Side-chain replacements in a minibinder against adenine phosphoribosyltransferase

The binder covered a surface of amniote adenine phosphoribosyltransferase made mostly of loops, including a proline-rich stretch, a tyrosine-bearing loop and a turn rich in threonine and glycine.

Target sequence: MSEPELKLVARRIRSFPDFPIPGVLFRDISPLLKDPDSFRASIRLLASHLKSTHSGKIDYIAGLDSRGFLFGPSLAQELGVGCVLIRKQGKLPGPTVSASYSLEYGKAELEIQKDALEPGQRVVIVDDLLATGGTMFAACDLLHQLRAEVVECVSLVELTSLKGRERLGPIPFFSLLQYD

Starting binder, a helical protein of 75 residues: SGREVRIIEELIRIIYKSPNPKAIIKQIEKVLAYPGLPPRVRKLAEFLRDYLKHDDDYAYLLNIAEKLKIHIENE

All structures were computed, and the effect of each change on binding was likewise predicted rather than measured. Each step was made on, and compared with, the best design so far, called the template.

Step 1. When L68→F and I70→R were introduced into binder helix 4, the predicted complex was far weaker. L68 had rested against target I21 and G23, and I70 against target L162. The variant could not be placed reliably, so neither the added bulk nor the added charge could be singled out.

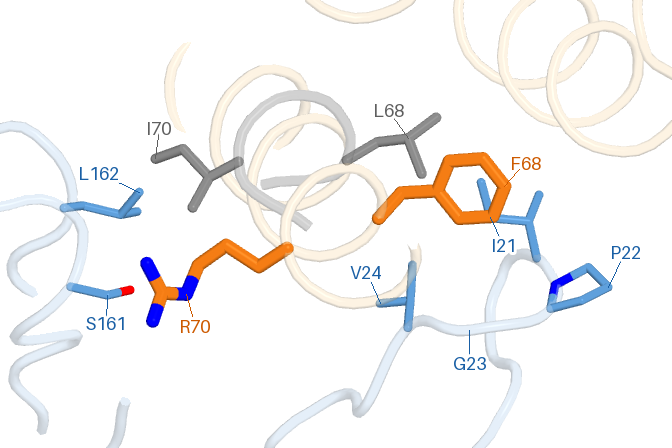
L68→F and I70→R near target I21, G23 and L162, with old side chains gray, new ones orange and target residues blue. In every panel, a dashed line is a polar contact in that particular model; some don't hold up in repeat predictions, and the text doesn't count them.

Step 2. Under K67→Q in helix 4, computed affinity rose sharply, and the variant became the template. The lysine had contacted target V24, L159 and L162 and hydrogen-bonded to the L25 backbone. Glutamine kept only the V24 and L162 contacts, so the gain may have come from removing a charge from hydrophobic surroundings.

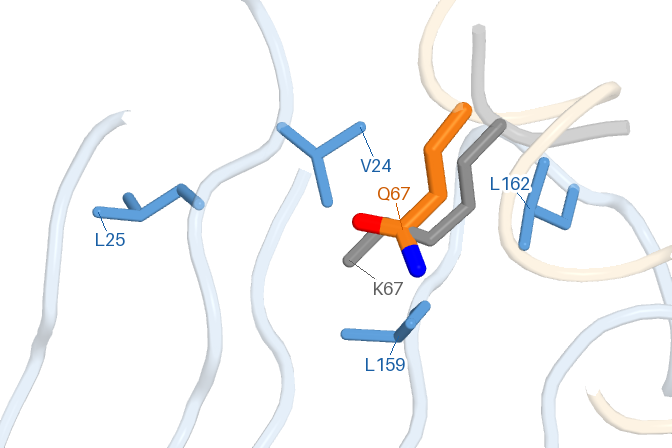
K67→Q with target V24, L25, L159 and L162.

Step 3. In the calculations, E66→L with Q67→Y appeared neutral, and the template was kept. Both helix 4 positions retained their target partners, T132 for position 66 and V24 and L162 for position 67, although binder H71 lost contact with target G23.

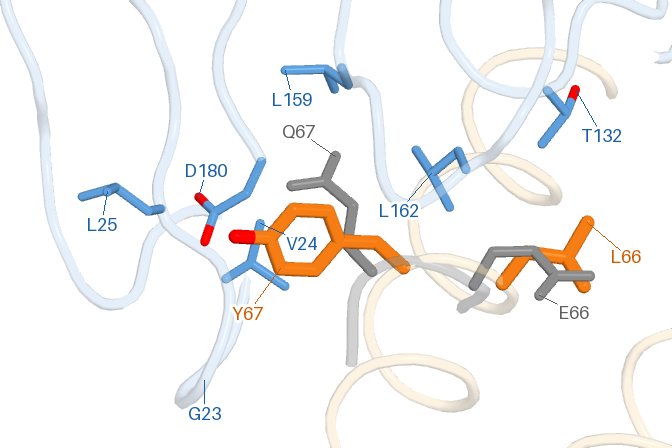
E66→L and Q67→Y with target V24, T132 and L162.

Step 4. Modeling suggested that, upon I15→E in helix 1, the binder lost much of its affinity. I15 had made a backbone hydrogen bond to target K107 in the starting complex, and the variant had no dependable binding arrangement. Because glutamate offers the same backbone, the loss of hydrophobic support for the helix was a possible cause.

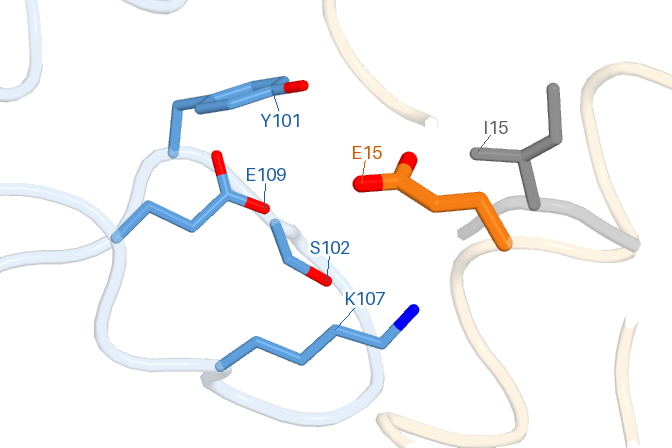
I15→E, laid onto the template's pose, near target Y101, K107 and E109.

Step 5. The Y60→F variant was predicted to be just as able to bind and was not adopted. This helix 4 ring only grazed target P20 before, and P20 and F26 afterward, suggesting that its hydroxyl contributed little.

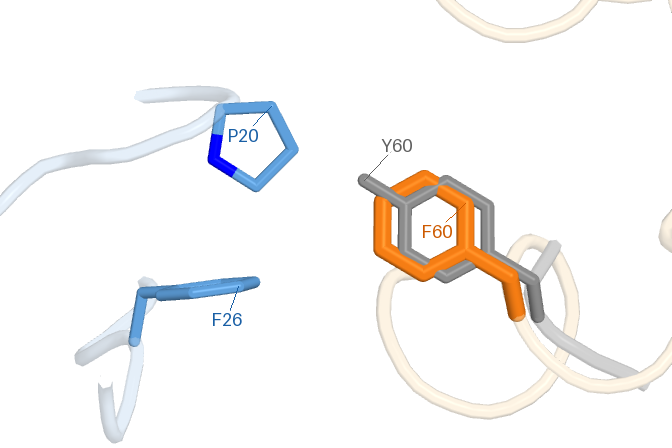
Y60→F with target P20 and F26.

Step 6. After S18→L, the modeled binder held the target about as tightly as the template, which stayed in place. This loop residue bonded to target K107 through the backbone, an interaction that leucine preserved.

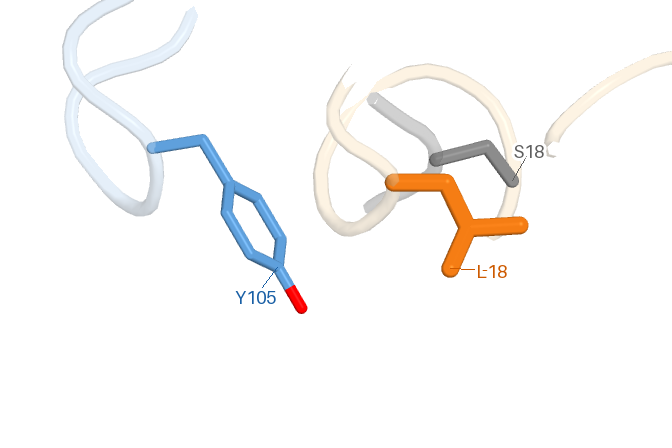
S18→L beside target Y105.

Step 7. When A59→E was introduced into helix 4, the predicted complex was tighter, and the replacement was carried forward. Alanine had packed against target Y101 and made a backbone hydrogen bond to it. Glutamate instead hydrogen-bonded to the target's T132 side chain and the backbone of T132 and G133. Backbone amides just ahead of a helix suit a carboxylate, which probably outweighed the lost contact between binder E66 and target T132.

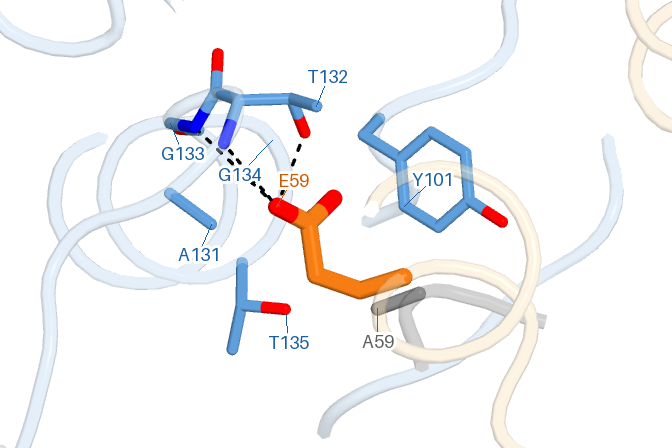
A59→E with target Y101 and A131 through T135.

Step 8. Under S18→Y, computed affinity held steady, leaving the template unchanged. The loop's backbone bond to target K107 again survived a larger side chain, while neighboring binder K17 lost its contact with target E104.

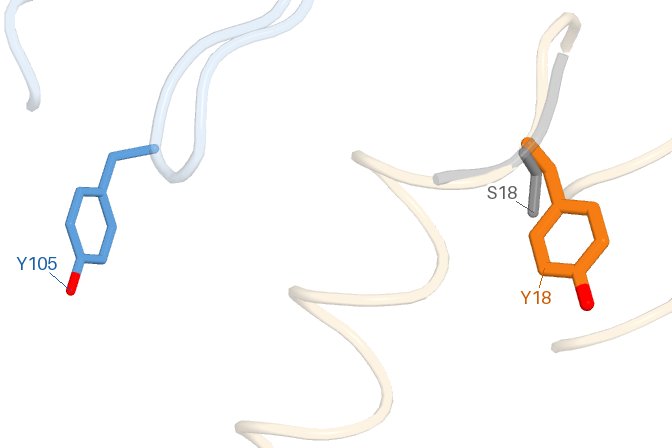
S18→Y beside target Y105.

Step 9. S18→Y combined with N63→M appeared to boost predicted binding, and both entered the template. In helix 4, N63 had touched target A131, whereas the longer, nonpolar methionine also reached L159 and L162. Binder Y18 kept the bond to target K107, and binder K17 again parted from target E104. Since S18→Y alone had been neutral, methionine's hydrophobic packing was the likelier source of the gain.

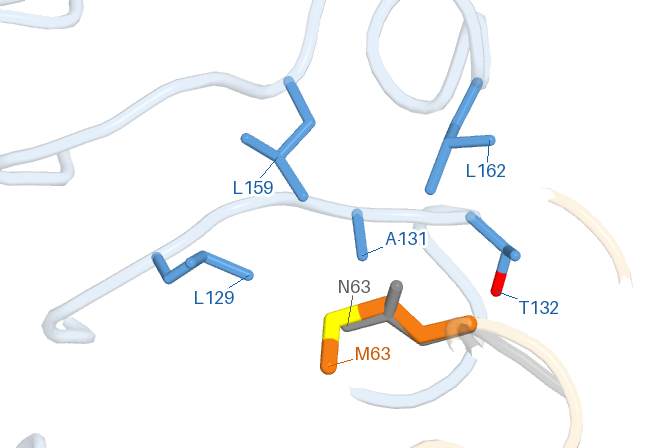
N63→M with target L129, A131, L159 and L162.

Step 10. Modeling suggested that, upon I70→L in helix 4, the binder retained its affinity, and I70 was kept. Both isomers lay against target S161, and the loss of contact between binder L68 and target G23 carried no evident cost.

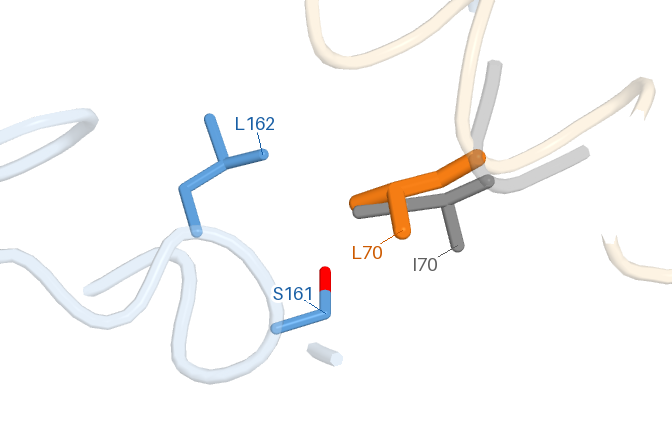
I70→L with target S161 and L162.

Step 11. The K43→W variant was predicted to be less able to bind and was set aside. Lysine and tryptophan both met target P22 from helix 3, so the contacts did not explain the decline.

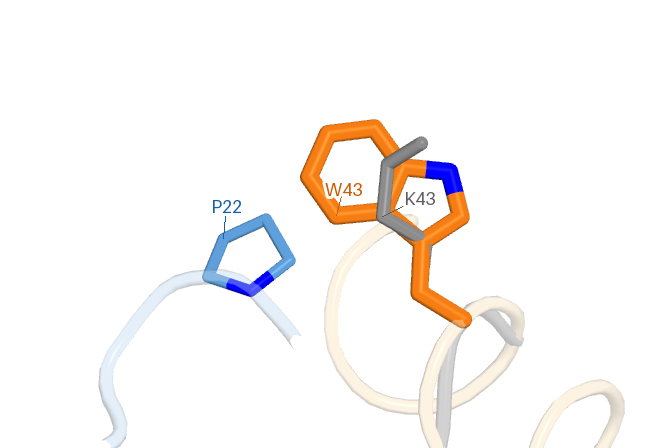
K43→W beside target P22.

Step 12. After K17→L in helix 1, the binder was expected to hold on about as tightly as the template, which was retained. Lysine had leaned on target Y105, while leucine merely brushed E104, Y105 and K107. That packing therefore seemed dispensable.

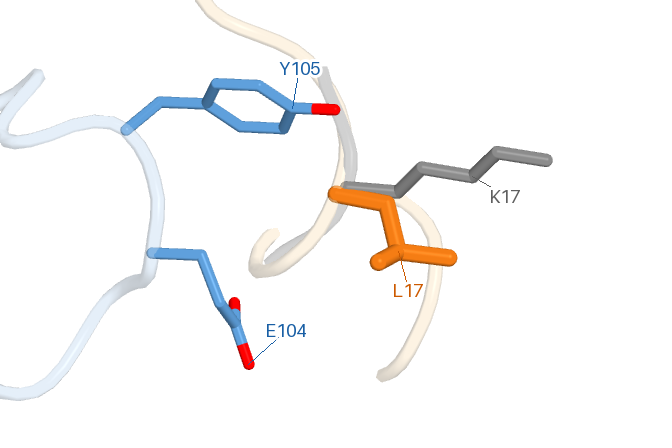
K17→L with target E104 and Y105.

Step 13. When Y16→R was introduced into helix 1, the predicted strength of the complex was essentially no different, and Y16 stayed. Packing against target Y105 gave way to a backbone hydrogen bond with S102, and the new positive charge lay near target R167. Gains and losses may have canceled.

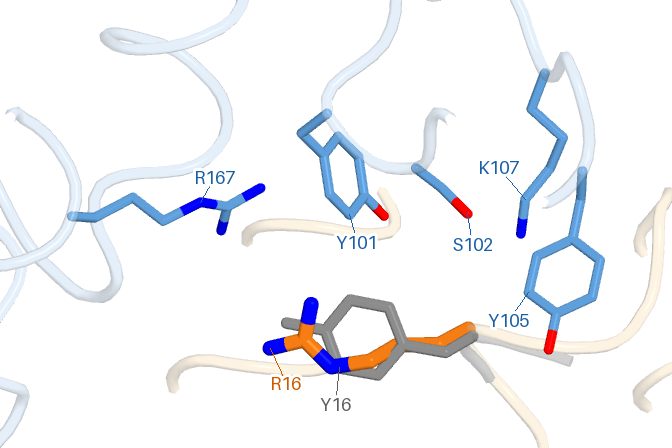
Y16→R with target S102, Y105 and R167.

Step 14. Under I24→E in helix 2, computed affinity stayed level, and the replacement was not kept. Isoleucine had scarcely reached target K107, whereas glutamate formed a salt bridge with it. Such pairs often yield little because both charges must shed water, which may have applied here.

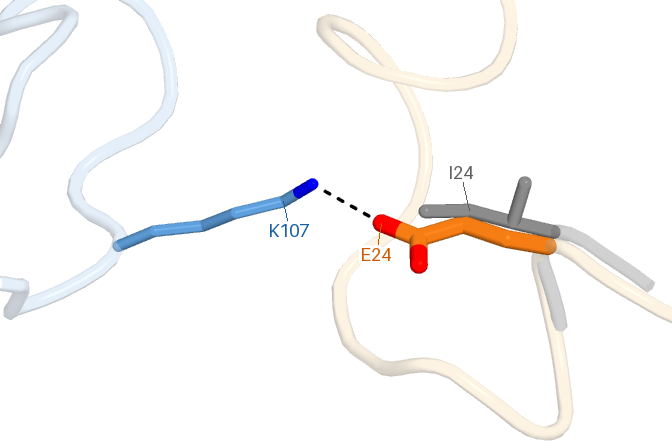
I24→E beside target K107.

Step 15. In the calculations, F47→L in helix 3 appeared to compromise binding, and F47 was retained. Leucine still met target P20 and I21, but binder I64 lost target V24 and binder L68 lost target G23. The broader aromatic ring probably helped seat this target loop against both helices.

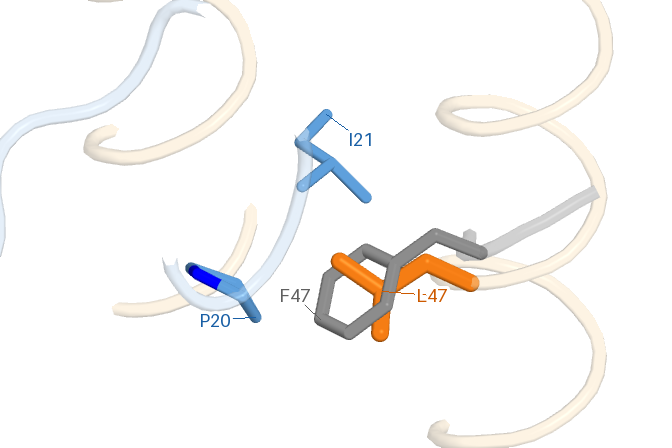
F47→L with target P20 and I21.

Step 16. Modeling suggested that, upon Y16→W and Y58→D, the binder lost a great deal of affinity. Tryptophan exchanged target Y105 for Y101, S102 and R167. In helix 4, Y58 had lain against target K107 and E109; aspartate touched Y101 and formed a salt bridge with K107, but sat near the like charge of E109. Repulsion, lost aromatic packing or tryptophan's bulk could each have contributed, as neither replacement was tested alone.

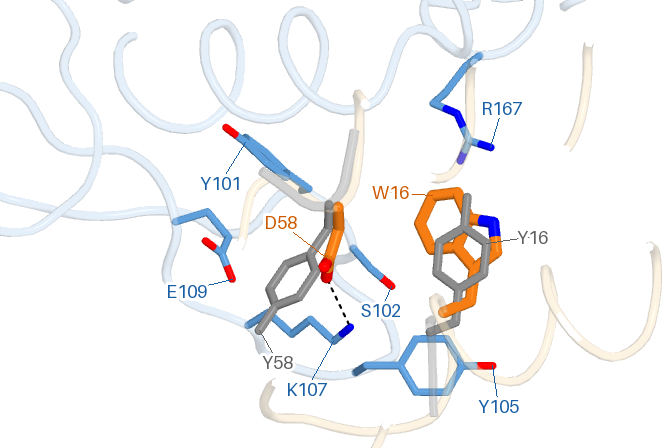
Y16→W and Y58→D with target Y101, Y105, K107, E109 and R167.

The best design was the template from step 9, carrying S18→Y, A59→E, N63→M and K67→Q. It was predicted to bind far better than the start, with a confidently modeled interface.

Final sequence: SGREVRIIEELIRIIYKYPNPKAIIKQIEKVLAYPGLPPRVRKLAEFLRDYLKHDDDYEYLLMIAEQLKIHIENE

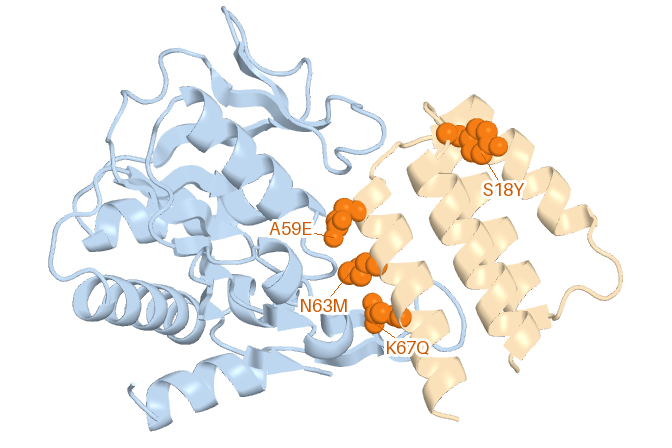
The final complex, with the target pale blue, the binder pale orange and side chains that differ from the start as orange spheres.

The predictions favored an interface centered on binder helix 4, with a carboxylate at position 59 for target T132 and G133, a flexible nonpolar side chain at 63 for target A131, L159 and L162, and an uncharged one at 67 beside target V24. They also favored an aromatic ring at binder position 47, which covered the target's P20 to V24 loop together with binder L44, I64 and L68. Binder D55 and D56 paired with target K88 but were never varied, while binder positions 17, 18, 24 and 60 tolerated the replacements tried.

The predictions disfavored glutamate at binder position 15, tryptophan at 43, leucine at 47 and lysine at 67, as well as the pairs F68 with R70 and W16 with D58. Overall, they favored matching each side chain to its surroundings over simply adding bulk or salt bridges.